Side-chain changes in an antibody against a Cyanobium DUF2555 protein

Target, a DUF2555 domain-containing protein from unclassified Cyanobium: MSASITPQHLEAFDEAGVAELARRLEEDDYPSPFDGLADWHLMRALAIHRPDLARPYVHLVDQEPFDED

Starting antibody Fv: VH: QVQLLESGAELARPGASVKLSCKASGYIFTDYNIQWVRQRPGQGLEWIGAILISFGETRYSQKFKGKATLTADTSSSTASMQLSSLASEDSAVYYCARSKDYMDYWGQGTSVTVSS VL: DIQMTQSPSSLSASLGGKVTITCKANQDIRKKLAWYQHKPGKGPRLLIYYADELHSGISSRFSGSGSGRDYSFSISNLEPEDAATYYCLQSKKIPLTFGGGTKLEIK

Predicted starting complex, target first:
Amino acid sequence: MSASITPQHLEAFDEAGVAELARRLEEDDYPSPFDGLADWHLMRALAIHRPDLARPYVHLVDQEPFDED
Amino acid sequence: QVQLLESGAELARPGASVKLSCKASGYIFTDYNIQWVRQRPGQGLEWIGAILISFGETRYSQKFKGKATLTADTSSSTASMQLSSLASEDSAVYYCARSKDYMDYWGQGTSVTVSS
Amino acid sequence: DIQMTQSPSSLSASLGGKVTITCKANQDIRKKLAWYQHKPGKGPRLLIYYADELHSGISSRFSGSGSGRDYSFSISNLEPEDAATYYCLQSKKIPLTFGGGTKLEIK
């Protein structure tokens, strides 16, 4: 289900939640590239607004999402 | 019952543009993406691109960058593809499909014929 | 781009028989592969997703298998309505790419 990234959504994360998000992103654990885009945006928002949780994982969102070239 | 209703057949001159539409019903339009595929006469299926409706983002096969432009109107639950600078090789049947994980429901196709 | 080599390009089979179609990717696609049936004048129909999962409402006469780069699709107990062109599609990387298709005729 698509969801807006809100301050309430970001505040709901804990260390385990961010670690699982990072695992999915790192392992490309999605049926297609499109399914990972929402998680990419969420991790990027966490890197900005919850650096306490996202700092170990900022390398996963250092660059914008890729097109296939 | 999920339905994607595609617009009617198009006949165009070389150099013209056409806009194909794909009206969705039976599901929450913004929960899914819309992908576009074509089939030229005597050829197989070719992926064109996708519009990620909830994010307002598009992705294209490199072959179709500059040729196809994908848009969506959430108020009418309609996805559209504009094909520009039409040439004879653009004559094909064009399909839209909804997808979340996979393209699970497809329209019936729109025939585009480009003739001189 | 990921290339999908589908074989055979065409085949003919008898009612009640079984056929098998293959797709080979030029790299590991981690089962991110679907099979579609396409009949003239209609949109494609999803049969199998994630290499081996049957889509809702699809007969169990259709099956898929495979992993890595090598995938197979089978139809058992062939019926006249199985005459169609079949395609595999990989969804590991953009652009999504189809196999070349297999035209099945029922004789």

The starting site centers on target P31, S32, P33 and F34, where a loop runs into a helix bearing D35, L37, A38 and H41. Acidic target E27, D28 and E68 also meet the antibody. Binder residues are marked heavy or light and numbered sequentially along each chain. None of these antibodies was made or assayed, so all structures and binding effects are predictions.

1. Is light I94→H, in CDR-L3, predicted to make the association less stable? Result: Yes, far less stable. The isoleucine packs against target P33, F34 and E68, whereas the histidine variant cannot be placed on the target with confidence. A polar ring probably suits this largely hydrophobic patch poorly. The starting design remains the current lead.

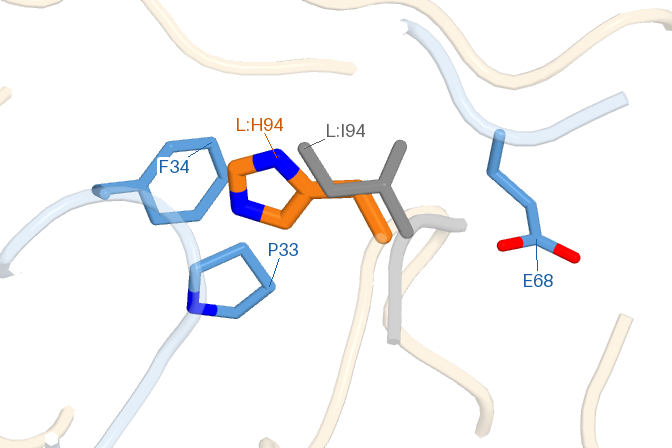
Light I94→H, overlaid on the earlier design's pose near target P33, F34 and E68, with the old side chain gray, the new one orange and target residues blue. Throughout, dashed lines are the polar contacts of just the one model drawn; the text follows the consensus of the predictions, so the two can differ.

2. Does the light S91→Q variant, in CDR-L3, enhance predicted binding? Result: Yes, it enhances binding and becomes the current lead. Both residues hydrogen-bond to the backbone of target P31 and rest against target S32. Glutamine's longer reach may improve the geometry, but the contacts alone do not explain the gain.

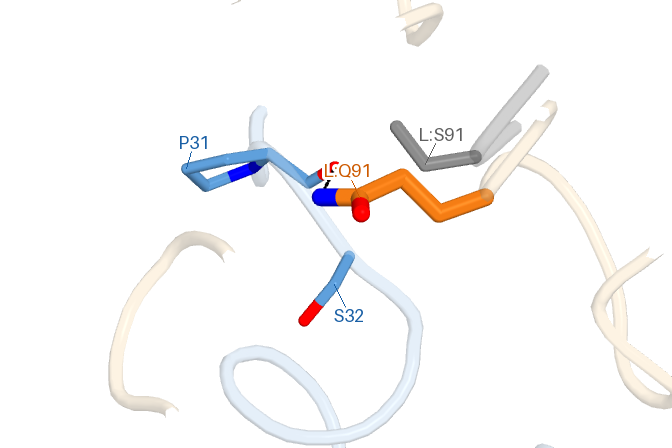
Light S91→Q beside target P31 and S32.

3. Does light I94→M hurt modelled binding? Result: No, it is essentially unchanged, and isoleucine stays. Methionine keeps the packing on target P33 and F34 and also reaches target D67 and E68. Set beside the histidine variant, this suggests that nonpolar character matters more here than exact shape.

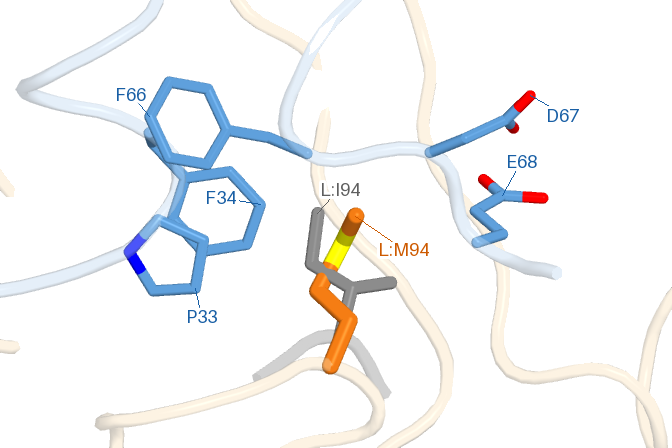
Light I94→M with target P33, F34, F66, D67 and E68.

4. Would heavy S54→D, in CDR-H2, be a gain or a loss for predicted binding? Result: A gain, and it is carried forward. Serine only grazes target A3. Aspartate packs against target S4 and hydrogen-bonds to both its side chain and its backbone. A carboxylate is a good acceptor for hydroxyl and backbone NH groups, so it plausibly anchors the target's N-terminal segment.

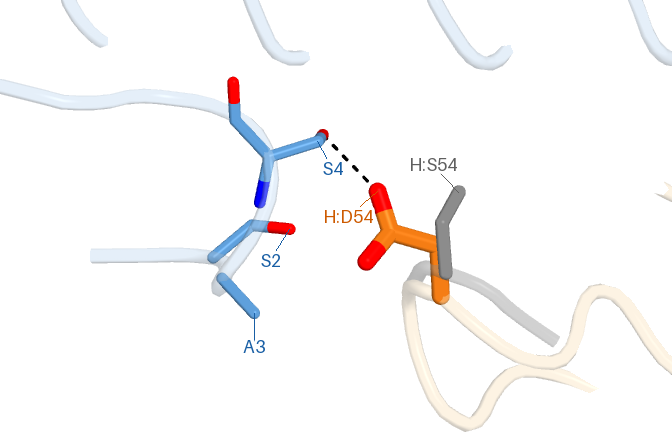
Heavy S54→D near target S2, A3 and S4.

5. Is heavy S99→E, in CDR-H3, expected to destabilize the association? Result: No, stability is about the same, and serine stays. Serine has no lasting target contact, while glutamate hydrogen-bonds to target S32 but sits near the negative charge of target D35. Bond and repulsion may cancel. Elsewhere, heavy R59 gains packing on target L37, light K92 pairs with target D28, and heavy K65 loses its salt bridge to target E68.

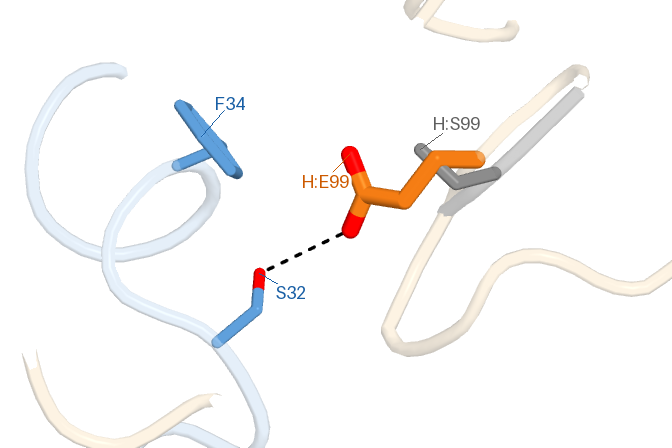
Heavy S99→E with target S32 and F34.

6. Does the heavy R59→H variant, in CDR-H2, enhance computed binding? Result: No, binding is about level, and arginine is retained. Arginine packs on target F34 and forms a salt bridge with target E64. Histidine keeps the F34 contact and gives up the bridge, perhaps compensating with new packing on target L37.

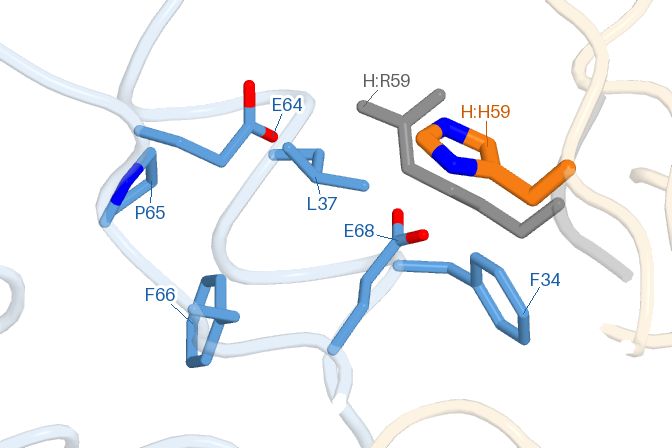
Heavy R59→H among target F34, L37, E64, P65, F66 and E68.

7. Does light R30→Y, in CDR-L1, hurt predicted binding? Result: No, it scarcely changes, and the current lead stands. Arginine hydrogen-bonds to the backbone of target E27 and pairs with target D28, while tyrosine holds no stable contact. Light K92 takes up a salt bridge to D28, and heavy Y60 gains a backbone hydrogen bond to target E68, which may cover the loss.

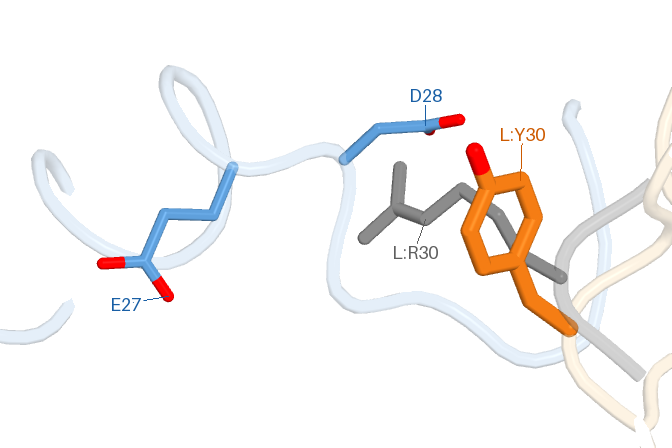
Light R30→Y beside target E27 and D28.

8. Would heavy D54→N be a gain or a loss for modelled binding? Result: A loss, so aspartate stays. Despite its similar size, asparagine loses the hydrogen bonds and packing with target S4, and the salt bridge from heavy K65 to target E68 also disappears. Since neither serine nor asparagine secures S4, the charged acceptor seems to be what counts.

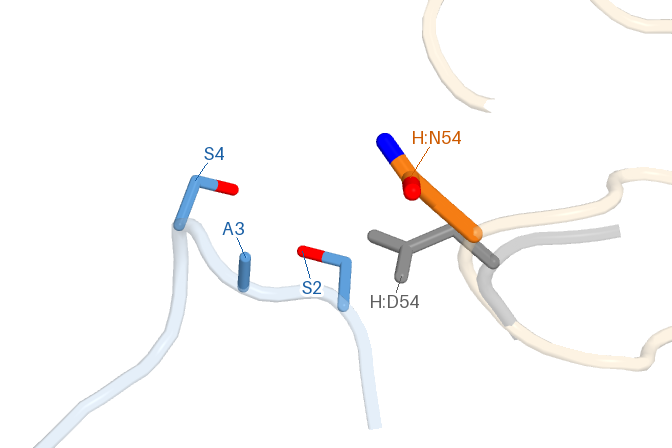
Heavy D54→N near target S2, A3 and S4.

9. Is light K92→D, in CDR-L3, predicted to make the association less stable? Result: No, stability is much the same, and lysine stays. In the current lead, lysine only brushes target D28 and P33. Aspartate puts a like charge near D28, but light R30 engages D28 more fully and light K32 gains packing on target Y30. These neighbors may offset the repulsion.

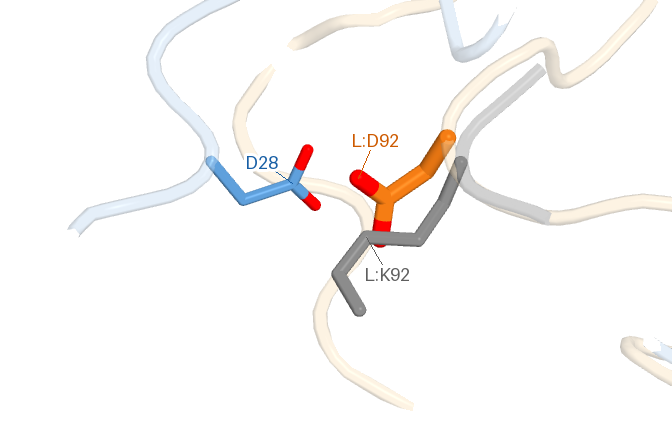
Light K92→D beside target D28.

10. Does the heavy F55→M variant, in CDR-H2, enhance predicted binding? Result: No, it reduces binding and is dropped. Phenylalanine packs against target S2, A38 and H41. Methionine keeps A38 and H41 but trades S2 for target L37. A broad, rigid ring probably spans the helix and N-terminal segment better than a flexible chain does.

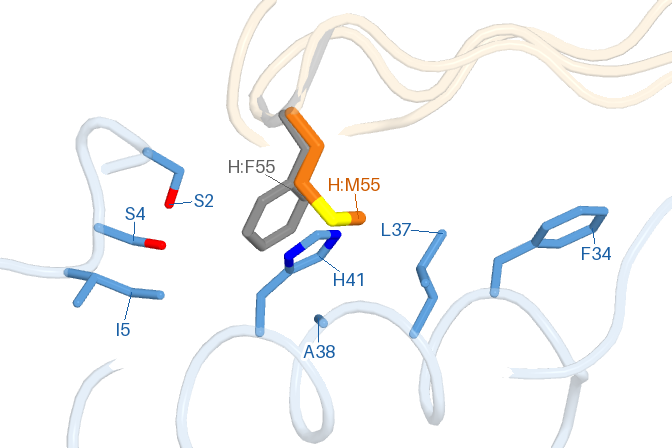
Heavy F55→M with target S2, S4, I5, F34, L37, A38 and H41.

11. Does heavy K100→N, in CDR-H3, hurt computed binding? Result: Yes, it hurts, and lysine is kept. Both residues make only glancing contact with target S32 and D35, so local contacts do not explain the decline. Removing a positive charge near an acidic target may contribute. Heavy K65 loses its bridge to target E68, but that also happens in round 5 without a net penalty.

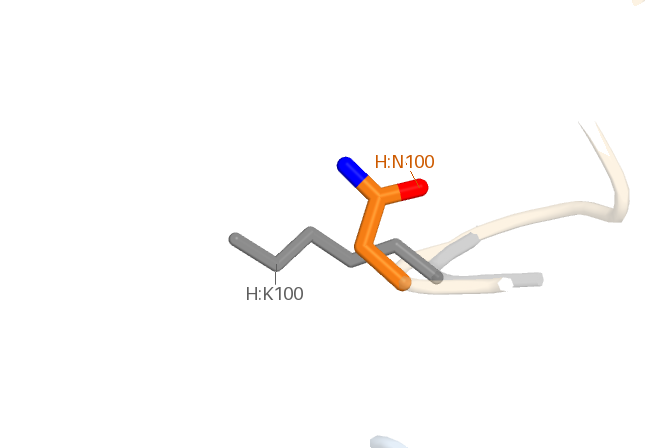
Heavy K100→N, with no target residue close enough to be drawn.

12. Would light Q91→E be a gain or a loss for predicted binding? Result: A large loss, and glutamine stays. The hydrogen bond to the backbone of target P31 vanishes, leaving glutamate only faintly touching target P31, S32 and P33. Serine and glutamine can donate to a backbone carbonyl and charged glutamate cannot, which is the likely cause. Heavy D101 gains a backbone hydrogen bond to target S32, while heavy R59 comes off target F34.

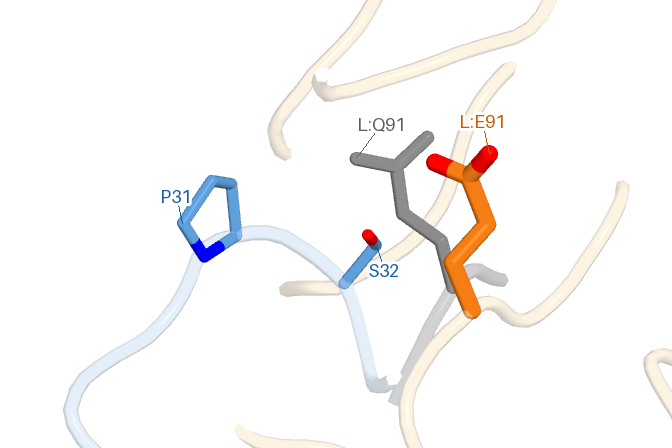
Light Q91→E beside target P31 and S32.

13. Is heavy A50→L, in CDR-H2, expected to make the association less stable? Result: Yes, much less stable, and leucine is discarded. Both side chains pack on target F34, but with leucine present, heavy L52 loses its own contact with that ring. The added bulk probably crowds the pocket.

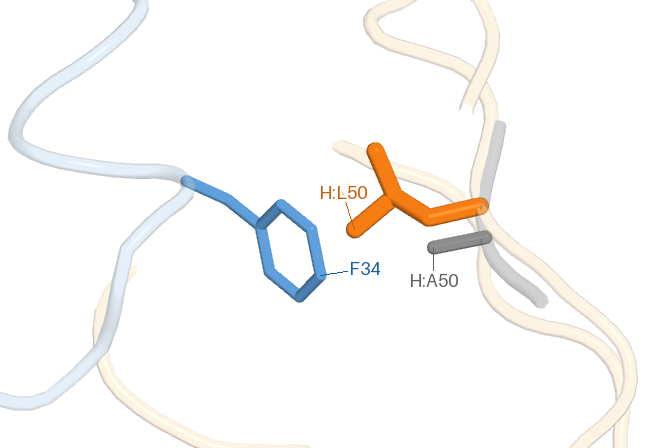
Heavy A50→L beside target F34.

14. Does the heavy A50→G variant enhance modelled binding? Result: Yes, it enhances binding and becomes the current lead. Unlike alanine, glycine hardly touches target F34, and heavy N33 now packs against the ring. Heavy L52 shifts from F34 to target A38, and heavy Y60 gains a backbone hydrogen bond to target E68. L52 leaves F34 with either substitution, so the deciding factor appears to be room for the ring to settle.

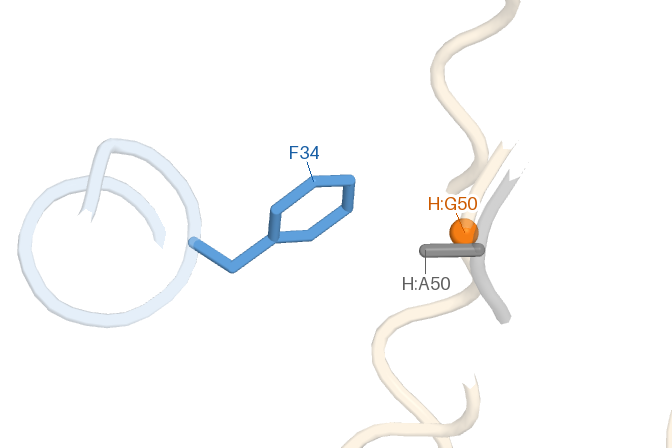
Heavy A50→G beside target F34.

15. With heavy G50 in place, does light Q91→E hurt predicted binding? Result: Yes, it hurts, though less severely than in round 12, and glutamine is retained. Glutamate still packs on target S32 but again loses the bond to the target P31 backbone. A salt bridge gained between light K92 and target D28 does not appear to make up for the missing donor.

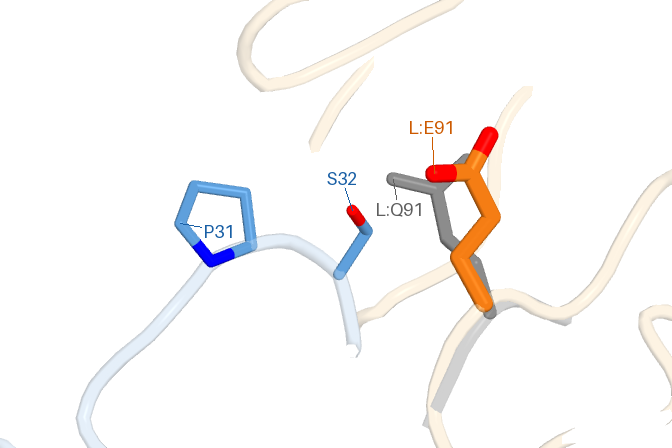
Light Q91→E in the heavy G50 design, with target P31 and S32.

16. Would light K93→R, in CDR-L3, be a gain or a loss for computed binding? Result: Neither one, and lysine stays. Both residues are positive and merely skim target P33, so the exchange alters little at the interface.

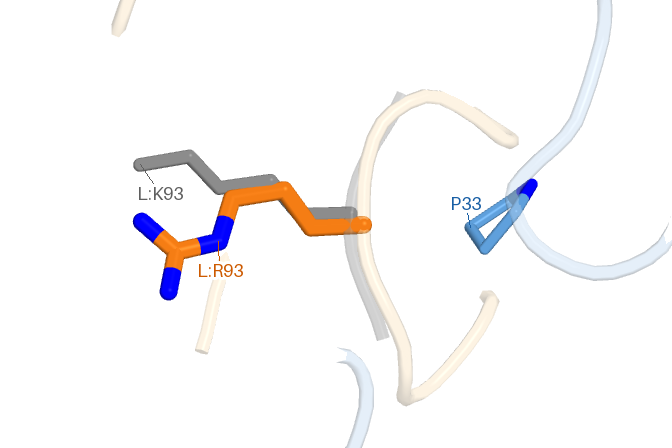
Light K93→R near target P33.

The best design combines light S91→Q, heavy S54→D and heavy A50→G. It is predicted to bind far better than the start, with moderate confidence in the modelled interface.

Final sequence: VH: QVQLLESGAELARPGASVKLSCKASGYIFTDYNIQWVRQRPGQGLEWIGGILIDFGETRYSQKFKGKATLTADTSSSTASMQLSSLASEDSAVYYCARSKDYMDYWGQGTSVTVSS VL: DIQMTQSPSSLSASLGGKVTITCKANQDIRKKLAWYQHKPGKGPRLLIYYADELHSGISSRFSGSGSGRDYSFSISNLEPEDAATYYCLQQKKIPLTFGGGTKLEIK

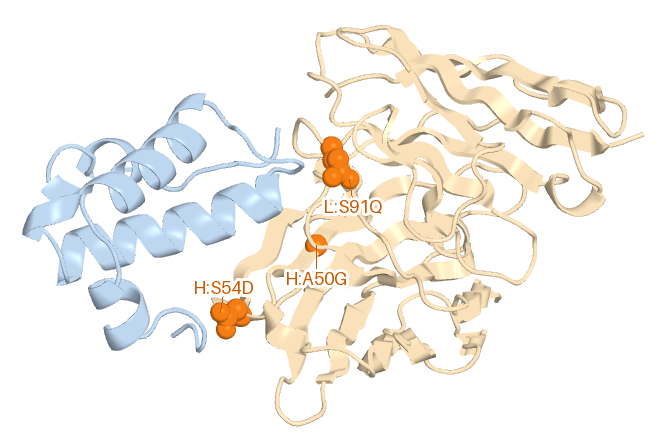
The whole final complex, with the target pale blue, the binder pale orange and side chains that differ from the start as orange spheres.

For this target, the predictions favor a roomy pocket for target F34, with glycine at heavy 50 and walls formed by heavy N33, Q35, W47 and R59. A nonpolar side chain, isoleucine or methionine, at light 94 covers target P33 and F34. The target P31 backbone calls for a hydrogen-bond donor at light 91, with glutamine the best of those tried. Aspartate at heavy 54 holds the target's N-terminal serines, and phenylalanine at heavy 55 links that segment to target H41. Light K32 pairs with target D28 and heavy K100 is worth keeping, while light 30, 92 and 93 and heavy 59 and 99 tolerate the substitutions tried. The predictions argue against bulk at heavy 50, histidine at light 94, a negative charge at light 91, methionine at heavy 55, and asparagine at heavy 54 or 100.